Scientist: The target is a bacterial DUF4242 domain-containing protein, possibly just one domain of it: MPTFIIERDVPGADKLSQDDLCALSAKSNAVVADLGVPYTWITSYVAGDKLYCVHEAPSADVIREHAERGGFPANRITEVAAVIGPSTASQGRGK

The starting antibody Fv, numbered sequentially along each chain, is: VH: EVQLVESGGGLVQPGGSLRLSCAASGFTSSVSEMHWVRQAPGKGLEWVAYIYVVFGRISYADSVKGRFTISADTSKNTAYLQMNSLRAEDTAVYYCAREYLSPSDYVPLGFAYWGQGTLVTVSS VL: DIQMTQSPSSLSASVGDRVTITCRASQSVYISFAWYQQKPGKAPKLLIYSASTLQSGVPSRFSGSRSGTDFTLTISSLQPEDFATYYCQQILSIRYITFGQGTKVEIK

Computed backbone of the complex, before any changes:
Amino acid sequence: MPTFIIERDVPGADKLSQDDLCALSAKSNAVVADLGVPYTWITSYVAGDKLYCVHEAPSADVIREHAERGGFPANRITEVAAVIGPSTASQGRGK
Amino acid sequence: EVQLVESGGGLVQPGGSLRLSCAASGFTSSVSEMHWVRQAPGKGLEWVAYIYVVFGRISYADSVKGRFTISADTSKNTAYLQMNSLRAEDTAVYYCAREYLSPSDYVPLGFAYWGQGTLVTVSS
Amino acid sequence: DIQMTQSPSSLSASVGDRVTITCRASQSVYISFAWYQQKPGKAPKLLIYSASTLQSGVPSRFSGSRSGTDFTLTISSLQPEDFATYYCQQILSIRYITFGQGTKVEIK
Repeated sequence: MPTFIIERDVPGADKLSQDDLCALSAKSNAVVADLGVPYTWITSYVAGDKLYCVHEAPSADVIREHAERGGFPANRITEVAAVIGPSTASQGRGK
Repeated sequence: EVQLVESGGGLVQPGGSLRLSCAASGFTSSVSEMHWVRQAPGKGLEWVAYIYVVFGRISYADSVKGRFTISADTSKNTAYLQMNSLRAEDTAVYYCAREYLSPSDYVPLGFAYWGQGTLVTVSS
Repeated sequence: DIQMTQSPSSLSASVGDRVTITCRASQSVYISFAWYQQKPGKAPKLLIYSASTLQSGVPSRFSGSRSGTDFTLTISSLQPEDFATYYCQQILSIRYITFGQGTKVEIK
């Protein structure tokens, strides 16, 4: 199932209270439960004036449906091509 | 302990204006989402307007677009409905309503909290 | 625009009766759907959300089900406090919500 990065423009995102973050997280969980298709919210990063969310979903259209149901912005949706980290250096040296 | 209280209703002539307030108390966070729902005498429920302050999201029912304005003052824990160009068909009890919020549970996809309502009568 | 067609518009029943109220959505809302009870002079009370999940404090005699775009509220054994008006609601898009027209449950 594809993984997507969703960028959400939220002016003052890095100043949201813990209560605000808890409330939007509970809302996202409720929407995920009600979508009726496979969907996984992996993680979200709150940084500056943005949220950077990482979801697994069947398509970008489902990502937009999640956003529409929850009242969330979905300014840019990008499918993840690859995930790399420190251990990736050891996995494919002859490339 | 948790309460929503509407105010600002009353009698107004067609073409007039009213501002409704919905004060929230007993919540641990400021008002971030709020709905307005109305019910004409002897009639059913009609959703009117929605605000989500954090994301700047606002929407209206077609029947009130261009005449009603929803807003919120998070410092006063209060949402507002400014109603302009009022018509006889706007006569109703106006409720504010909100989804259940719990840090440890899913938010229900339904209105778990309602105010008592405030009556707006639009009549000559 | 999603139309919610509720039936019947009213019914008469006796205490102990099994009561069934239906609501049809004009297009799929999956389980983004709720039921409310309203007594005269009171605000609506949430009974069921997500089509079939009972709200906290709601008696187990209430149940909800879905078959496609058809939703059903069932009261297994009607009690005196259940004489009220019942509304269905779709919430597929949080920024556009519609209610059914209501079903009044009266004493026979």

All structures and binding effects here are computed, not measured.

What does VL S50I/I94L do in the first round?

Colleague: VL S50 hydrogen-bonds to target D34, and VL I94 rests against target R69. Predicted binding is weaker, so the starting design remains the current lead. No reliable pose emerges, though isoleucine cannot supply serine's hydrogen bond.

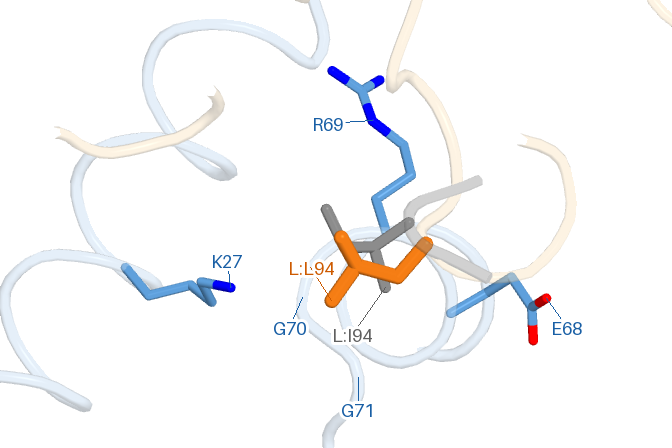
VL I94L near target E68 and R69, with old side chains gray, new ones orange and target residues blue. The close-ups each come from a single predicted structure, whose polar contacts are dashed; the text counts only contacts that most of the models share.

Scientist: What about VH Y106M with VL S32G?

Colleague: The tyrosine lies against target A30, and the serine hydrogen-bonds to target R69. The modelled interface deteriorates sharply, leaving no trustworthy structure to explain why.

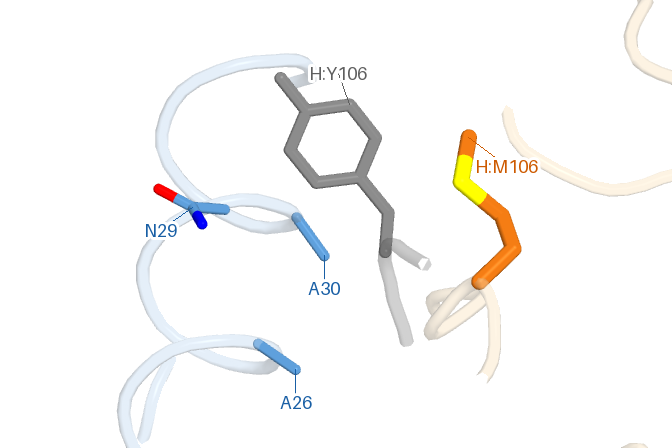
VH Y106M near target A26, N29 and A30.

Scientist: And VH R57E with VL R95Y?

Colleague: VH R57 grazes target E68 and G71 to P73, while VL R95 forms a salt bridge with that glutamate. The pair is predicted to destabilize the complex. The pose is uncertain, but losing positive charge near an acidic residue is a plausible cause.

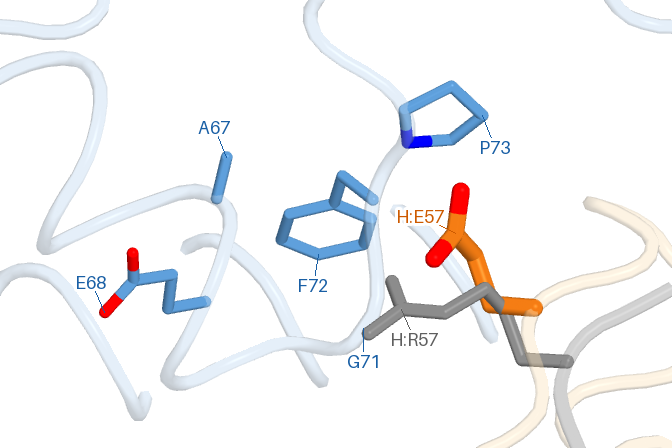
VH R57E near target E68, F72 and P73.

Scientist: How does VH L101Y/Y106S fare?

Colleague: These CDR-H3 residues touch target A23 and A30, respectively. Predicted binding is stronger, making this the current lead. VH Y101 keeps the leucine's contact, while VH S106 makes no lasting one. VH V54 leaves target L16, but VH S29 gains a hydrogen bond to target D20, and VH V31 meets target D20 and L24. Closer seating of CDR-H1 may explain the gain.

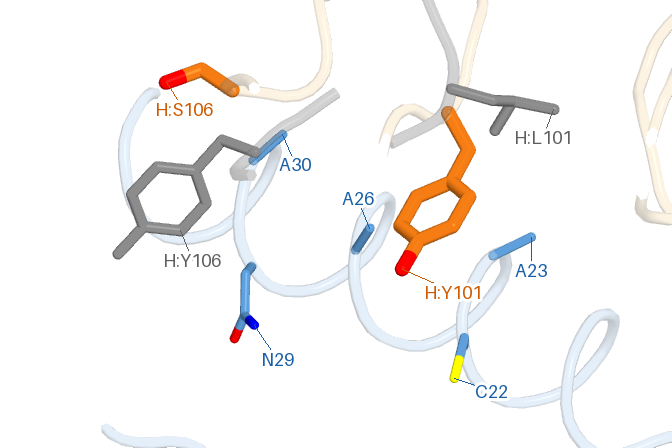
VH L101Y/Y106S near target A23, A26 and A30.

Scientist: On that background, what about VH E99D with VL I94H?

Colleague: VH E99 forms a salt bridge with target K27, and VL I94 now only brushes the area around target R69. Predicted binding is essentially unchanged, so the current lead stays. The shorter aspartate keeps the bridge, and histidine hydrogen-bonds to the target R69 backbone, perhaps offsetting the loss of the recent CDR-H1 contacts.

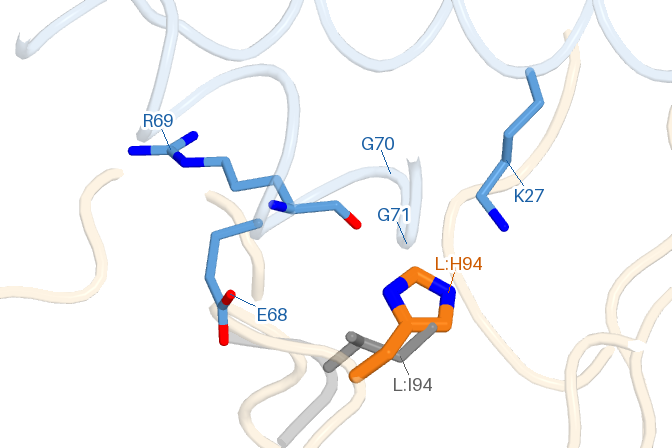
VL I94H near target E68, R69 and G71.

Scientist: What happens with VH S29H/L109K?

Colleague: VH S29 has that bond to target D20, and VH L109 nestles against target K27, A30, V31 and D34. The modelled interaction gets weaker. Histidine settles against target D19 and A23 instead, and lysine finds no stable partner. Its charge probably suits this partly hydrophobic patch poorly.

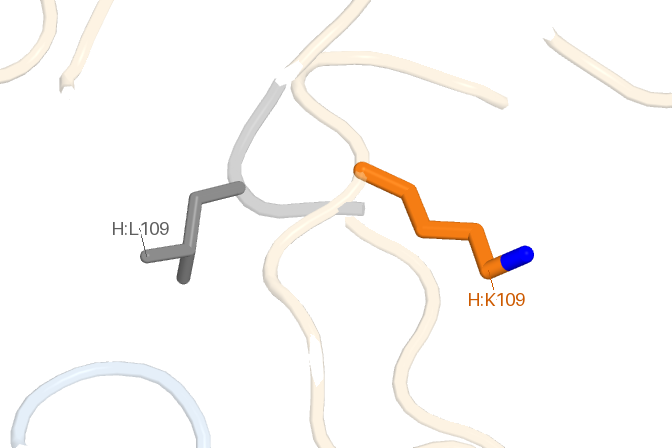
VH L109K, with the old binder overlaid on the new pose and no target residue close enough to draw.

Scientist: And VL Y30A/L92F?

Colleague: VL Y30 covers target D34, L35 and G36, and VL L92 leans on target R69. The modelled interface deteriorates. Phenylalanine keeps that contact and adds a backbone hydrogen bond, but alanine hardly reaches the target, and the salt bridge from VH E33 to target K27 disappears. Losing the ring's coverage may contribute.

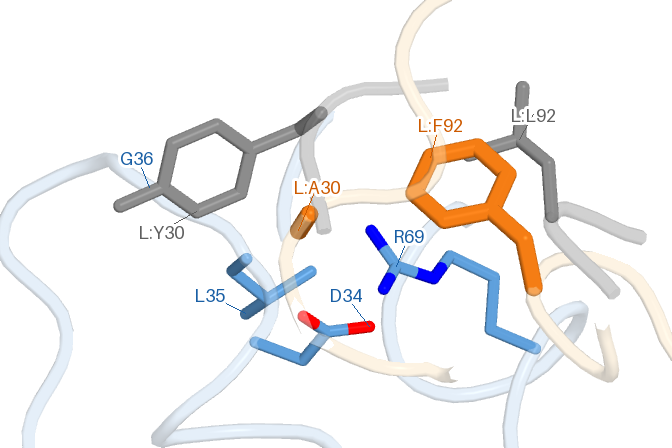
VL Y30A/L92F near target D34, L35, G36 and R69.

Scientist: What of VH E33Q/R57S with VL S32I?

Colleague: VH E33 makes that salt bridge, VH R57 now hydrogen-bonds to the target F72 backbone, and VL S32 skims target D34 and R69. Predicted binding is much weaker, with no dependable pose. Neutral glutamine and short serine may be unable to replace those polar links.

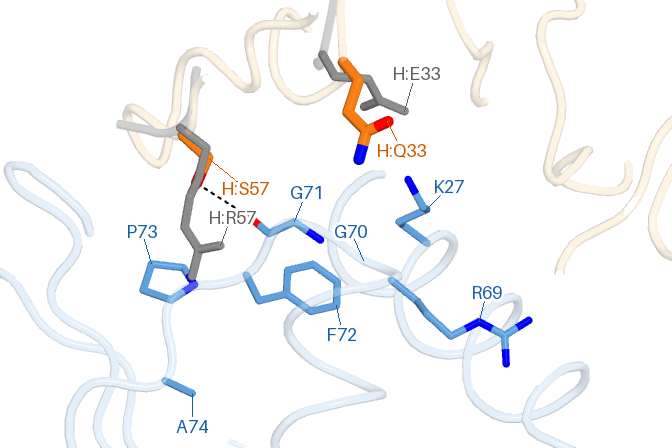
VH E33Q/R57S near target K27 and F72.

Scientist: How about VH Y52F/R57G?

Colleague: VH Y52 sits against target G71, near the backbone bond from VH R57. These mutations are predicted to destabilize the complex. Phenylalanine shifts to target F72, glycine makes no steady contact, and VL S93 loses its hydrogen bond to target E68. The arginine may help anchor this target loop.

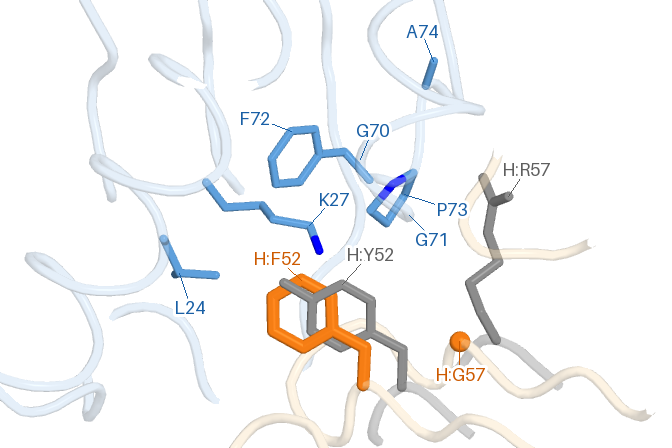
VH Y52F/R57G near target G71, F72 and P73.

Scientist: And VH L109I with VL S50T?

Colleague: The leucine covers the patch around target A30, and the serine bonds to target D34. The modelled interaction gets weaker. Neither replacement holds a contact, and VH Y101 leaves target A23. Both branch close to the backbone, which may spoil the fit despite their similar chemistry.

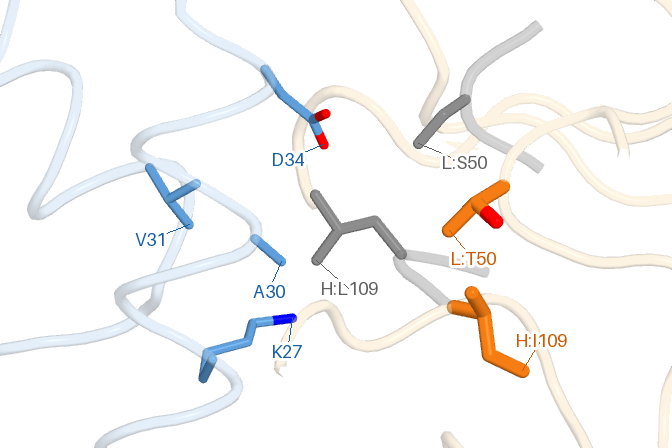
VH L109I and VL S50T near target A30, V31 and D34.

Scientist: What does VH T28S/Y52F with VL I94P do?

Colleague: VH T28 grazes target D19, VH Y52 meets target G71, and VL I94 brushes target R69 and its neighbors. The modelled interface improves, and this becomes the current lead. Serine still only grazes, phenylalanine adds target L24, and proline presses against target R69. Better hydrophobic packing and a stiffer CDR-L3 could both help. VH Y52F also appeared in the round that removed VH R57, so its own contribution is unresolved.

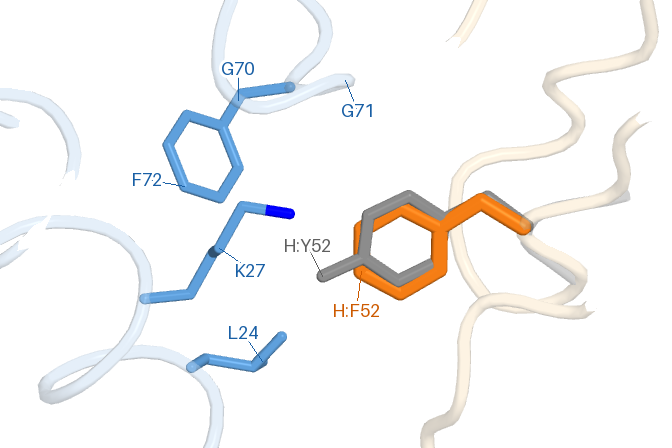
VH Y52F near target L24 and G71.

Scientist: From there, what about VL I31G/S32L?

Colleague: VL I31 touches target D34, and VL S32 hydrogen-bonds to target R69 in this design. Predicted binding is weaker. Leucine reaches both target residues, but glycine and neighboring VL Y30 lose their hold, suggesting that CDR-L1 loosens.

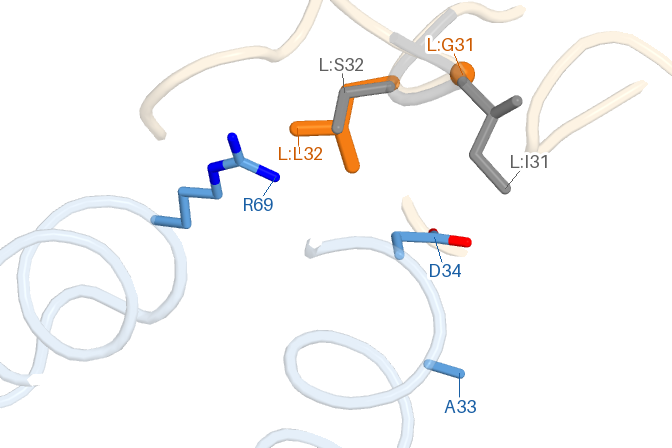
VL I31G/S32L near target D34 and R69.

Scientist: And VH F55A with VL R95M?

Colleague: VH F55 fits among target V10, L24, F72 and P73, and VL R95 pairs with target E68. The modelled interaction gets far weaker. The antibody adopts a different pose, with alanine beside target D34 and methionine unengaged. Removing a hydrophobic anchor and a salt bridge together probably unseats it.

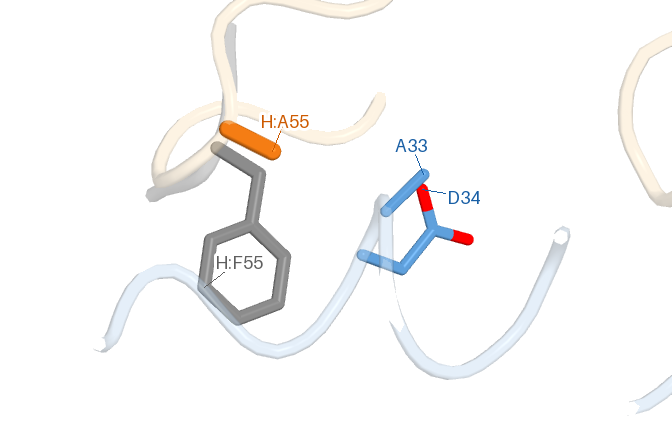
VH F55A near target A33 and D34, with the old binder overlaid on the new pose.

Scientist: How does VL L92I/P94G turn out?

Colleague: Both original residues lie against target R69. The pair is predicted to destabilize the complex. Glycine forms a backbone-to-backbone hydrogen bond with target E68, but isoleucine scarcely touches the target, and VL Y30 and S93 lose some packing. The new bond apparently cannot compensate.

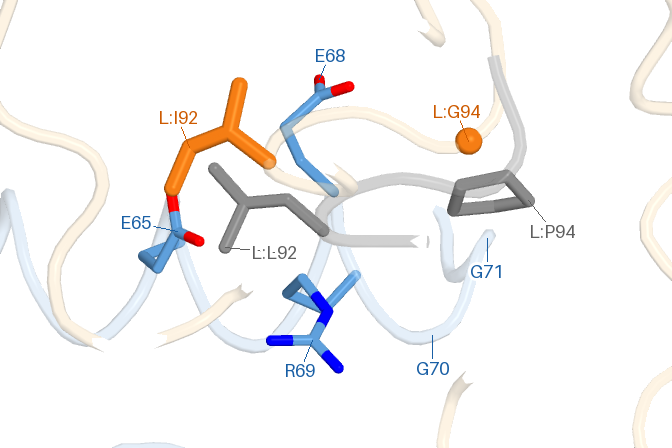
VL L92I/P94G near target E68 and R69.

Scientist: What about VH S30L with VL F33L?

Colleague: VH S30 hydrogen-bonds to target D20 through both backbone and side chain, while VL F33 has no regular target contact. Predicted binding holds about level, and the current lead stays. VH L30 rests against target D20, perhaps making up for the lost bonds, and VL L33 remains uninvolved.

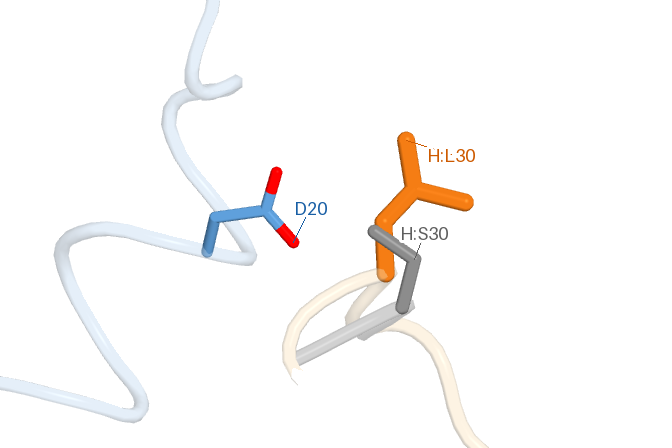
VH S30L beside target D20.

Scientist: And VH V107S with VL I91R?

Colleague: The valine touches target A26, K27 and A30, while the isoleucine has no stable target partner. The pair is predicted to stabilize the complex and becomes the current lead. Serine retains only target A26, VH L109 gains target V31, and arginine hydrogen-bonds to the target R69 backbone. These gains may outweigh the arginine's closeness to target K27, which is also positive.

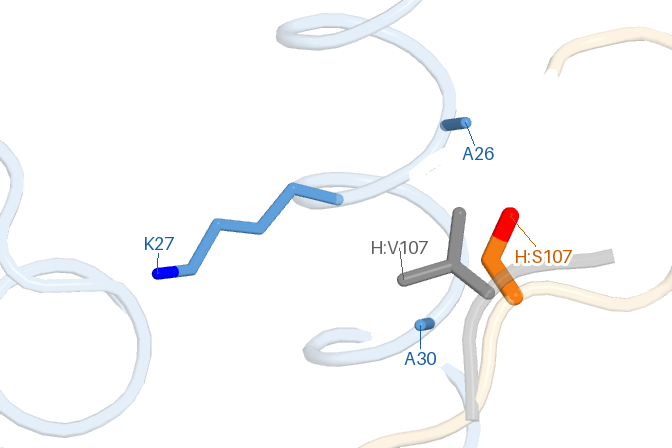
VH V107S near target A26, K27 and A30.

Scientist: What follows from VH F55Y with VL R91K/L92W?

Colleague: VH F55 occupies its hydrophobic cluster, VL R91 makes that backbone bond, and VL L92 contacts target R69. Predicted binding is much weaker. With no credible pose, a buried hydroxyl, lysine's shorter reach and tryptophan's bulk are only possible explanations.

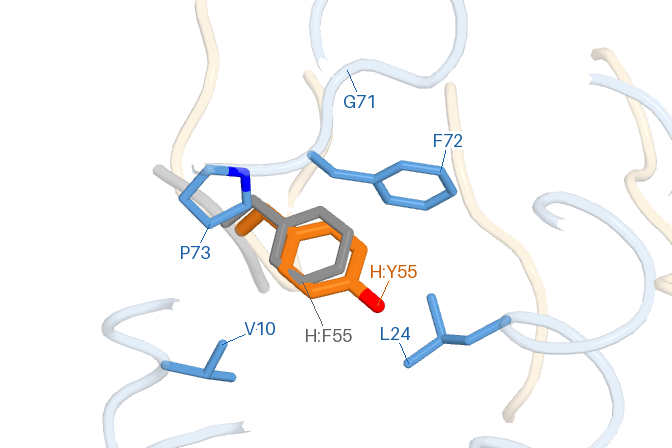
VH F55Y near target V10, L24, F72 and P73, with the variant overlaid on the earlier design's pose.

Scientist: Which design is best overall?

Colleague: The one carrying VH T28S/Y52F/L101Y/Y106S/V107S and VL I91R/I94P. Its modelled interface is confident, and predicted binding is much stronger than at the start.

Its sequence is: VH: EVQLVESGGGLVQPGGSLRLSCAASGFSSSVSEMHWVRQAPGKGLEWVAYIFVVFGRISYADSVKGRFTISADTSKNTAYLQMNSLRAEDTAVYYCAREYYSPSDSSPLGFAYWGQGTLVTVSS VL: DIQMTQSPSSLSASVGDRVTITCRASQSVYISFAWYQQKPGKAPKLLIYSASTLQSGVPSRFSGSRSGTDFTLTISSLQPEDFATYYCQQRLSPRYITFGQGTKVEIK

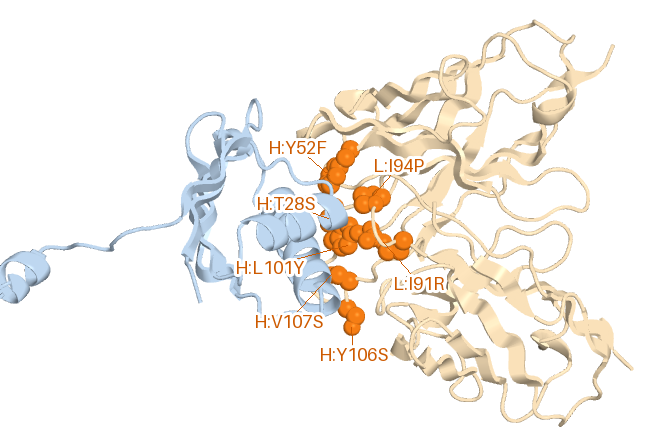
The final complex, with the target pale blue, the binder pale orange and side chains that differ from the start as orange spheres.

Scientist: So what does this target want from a binder?

Colleague: The predictions favor phenylalanines at VH 52 and 55 against target L24 and the G71 to P73 loop. Along the target helix, they favor tyrosine at VH 101, leucine at VH 109 and small serines at VH 106 and 107. VL Y30 and I31 supply bulk around target D34, while VL L92 and P94 fit against target R69.

The favored polar links are salt bridges from VH E33 to target K27 and VL R95 to target E68, hydrogen bonds from VH S29 to target D20 and VL S50 to target D34, and arginines at VH 57 and VL 91 reaching the target backbone.

The predictions argue against removing those charges, shrinking the aromatic anchors at VH 55 and VL 30, or assuming that similar side chains are interchangeable at VH 109 and VL 50. Every round combines mutations, so each single-position preference remains an inference.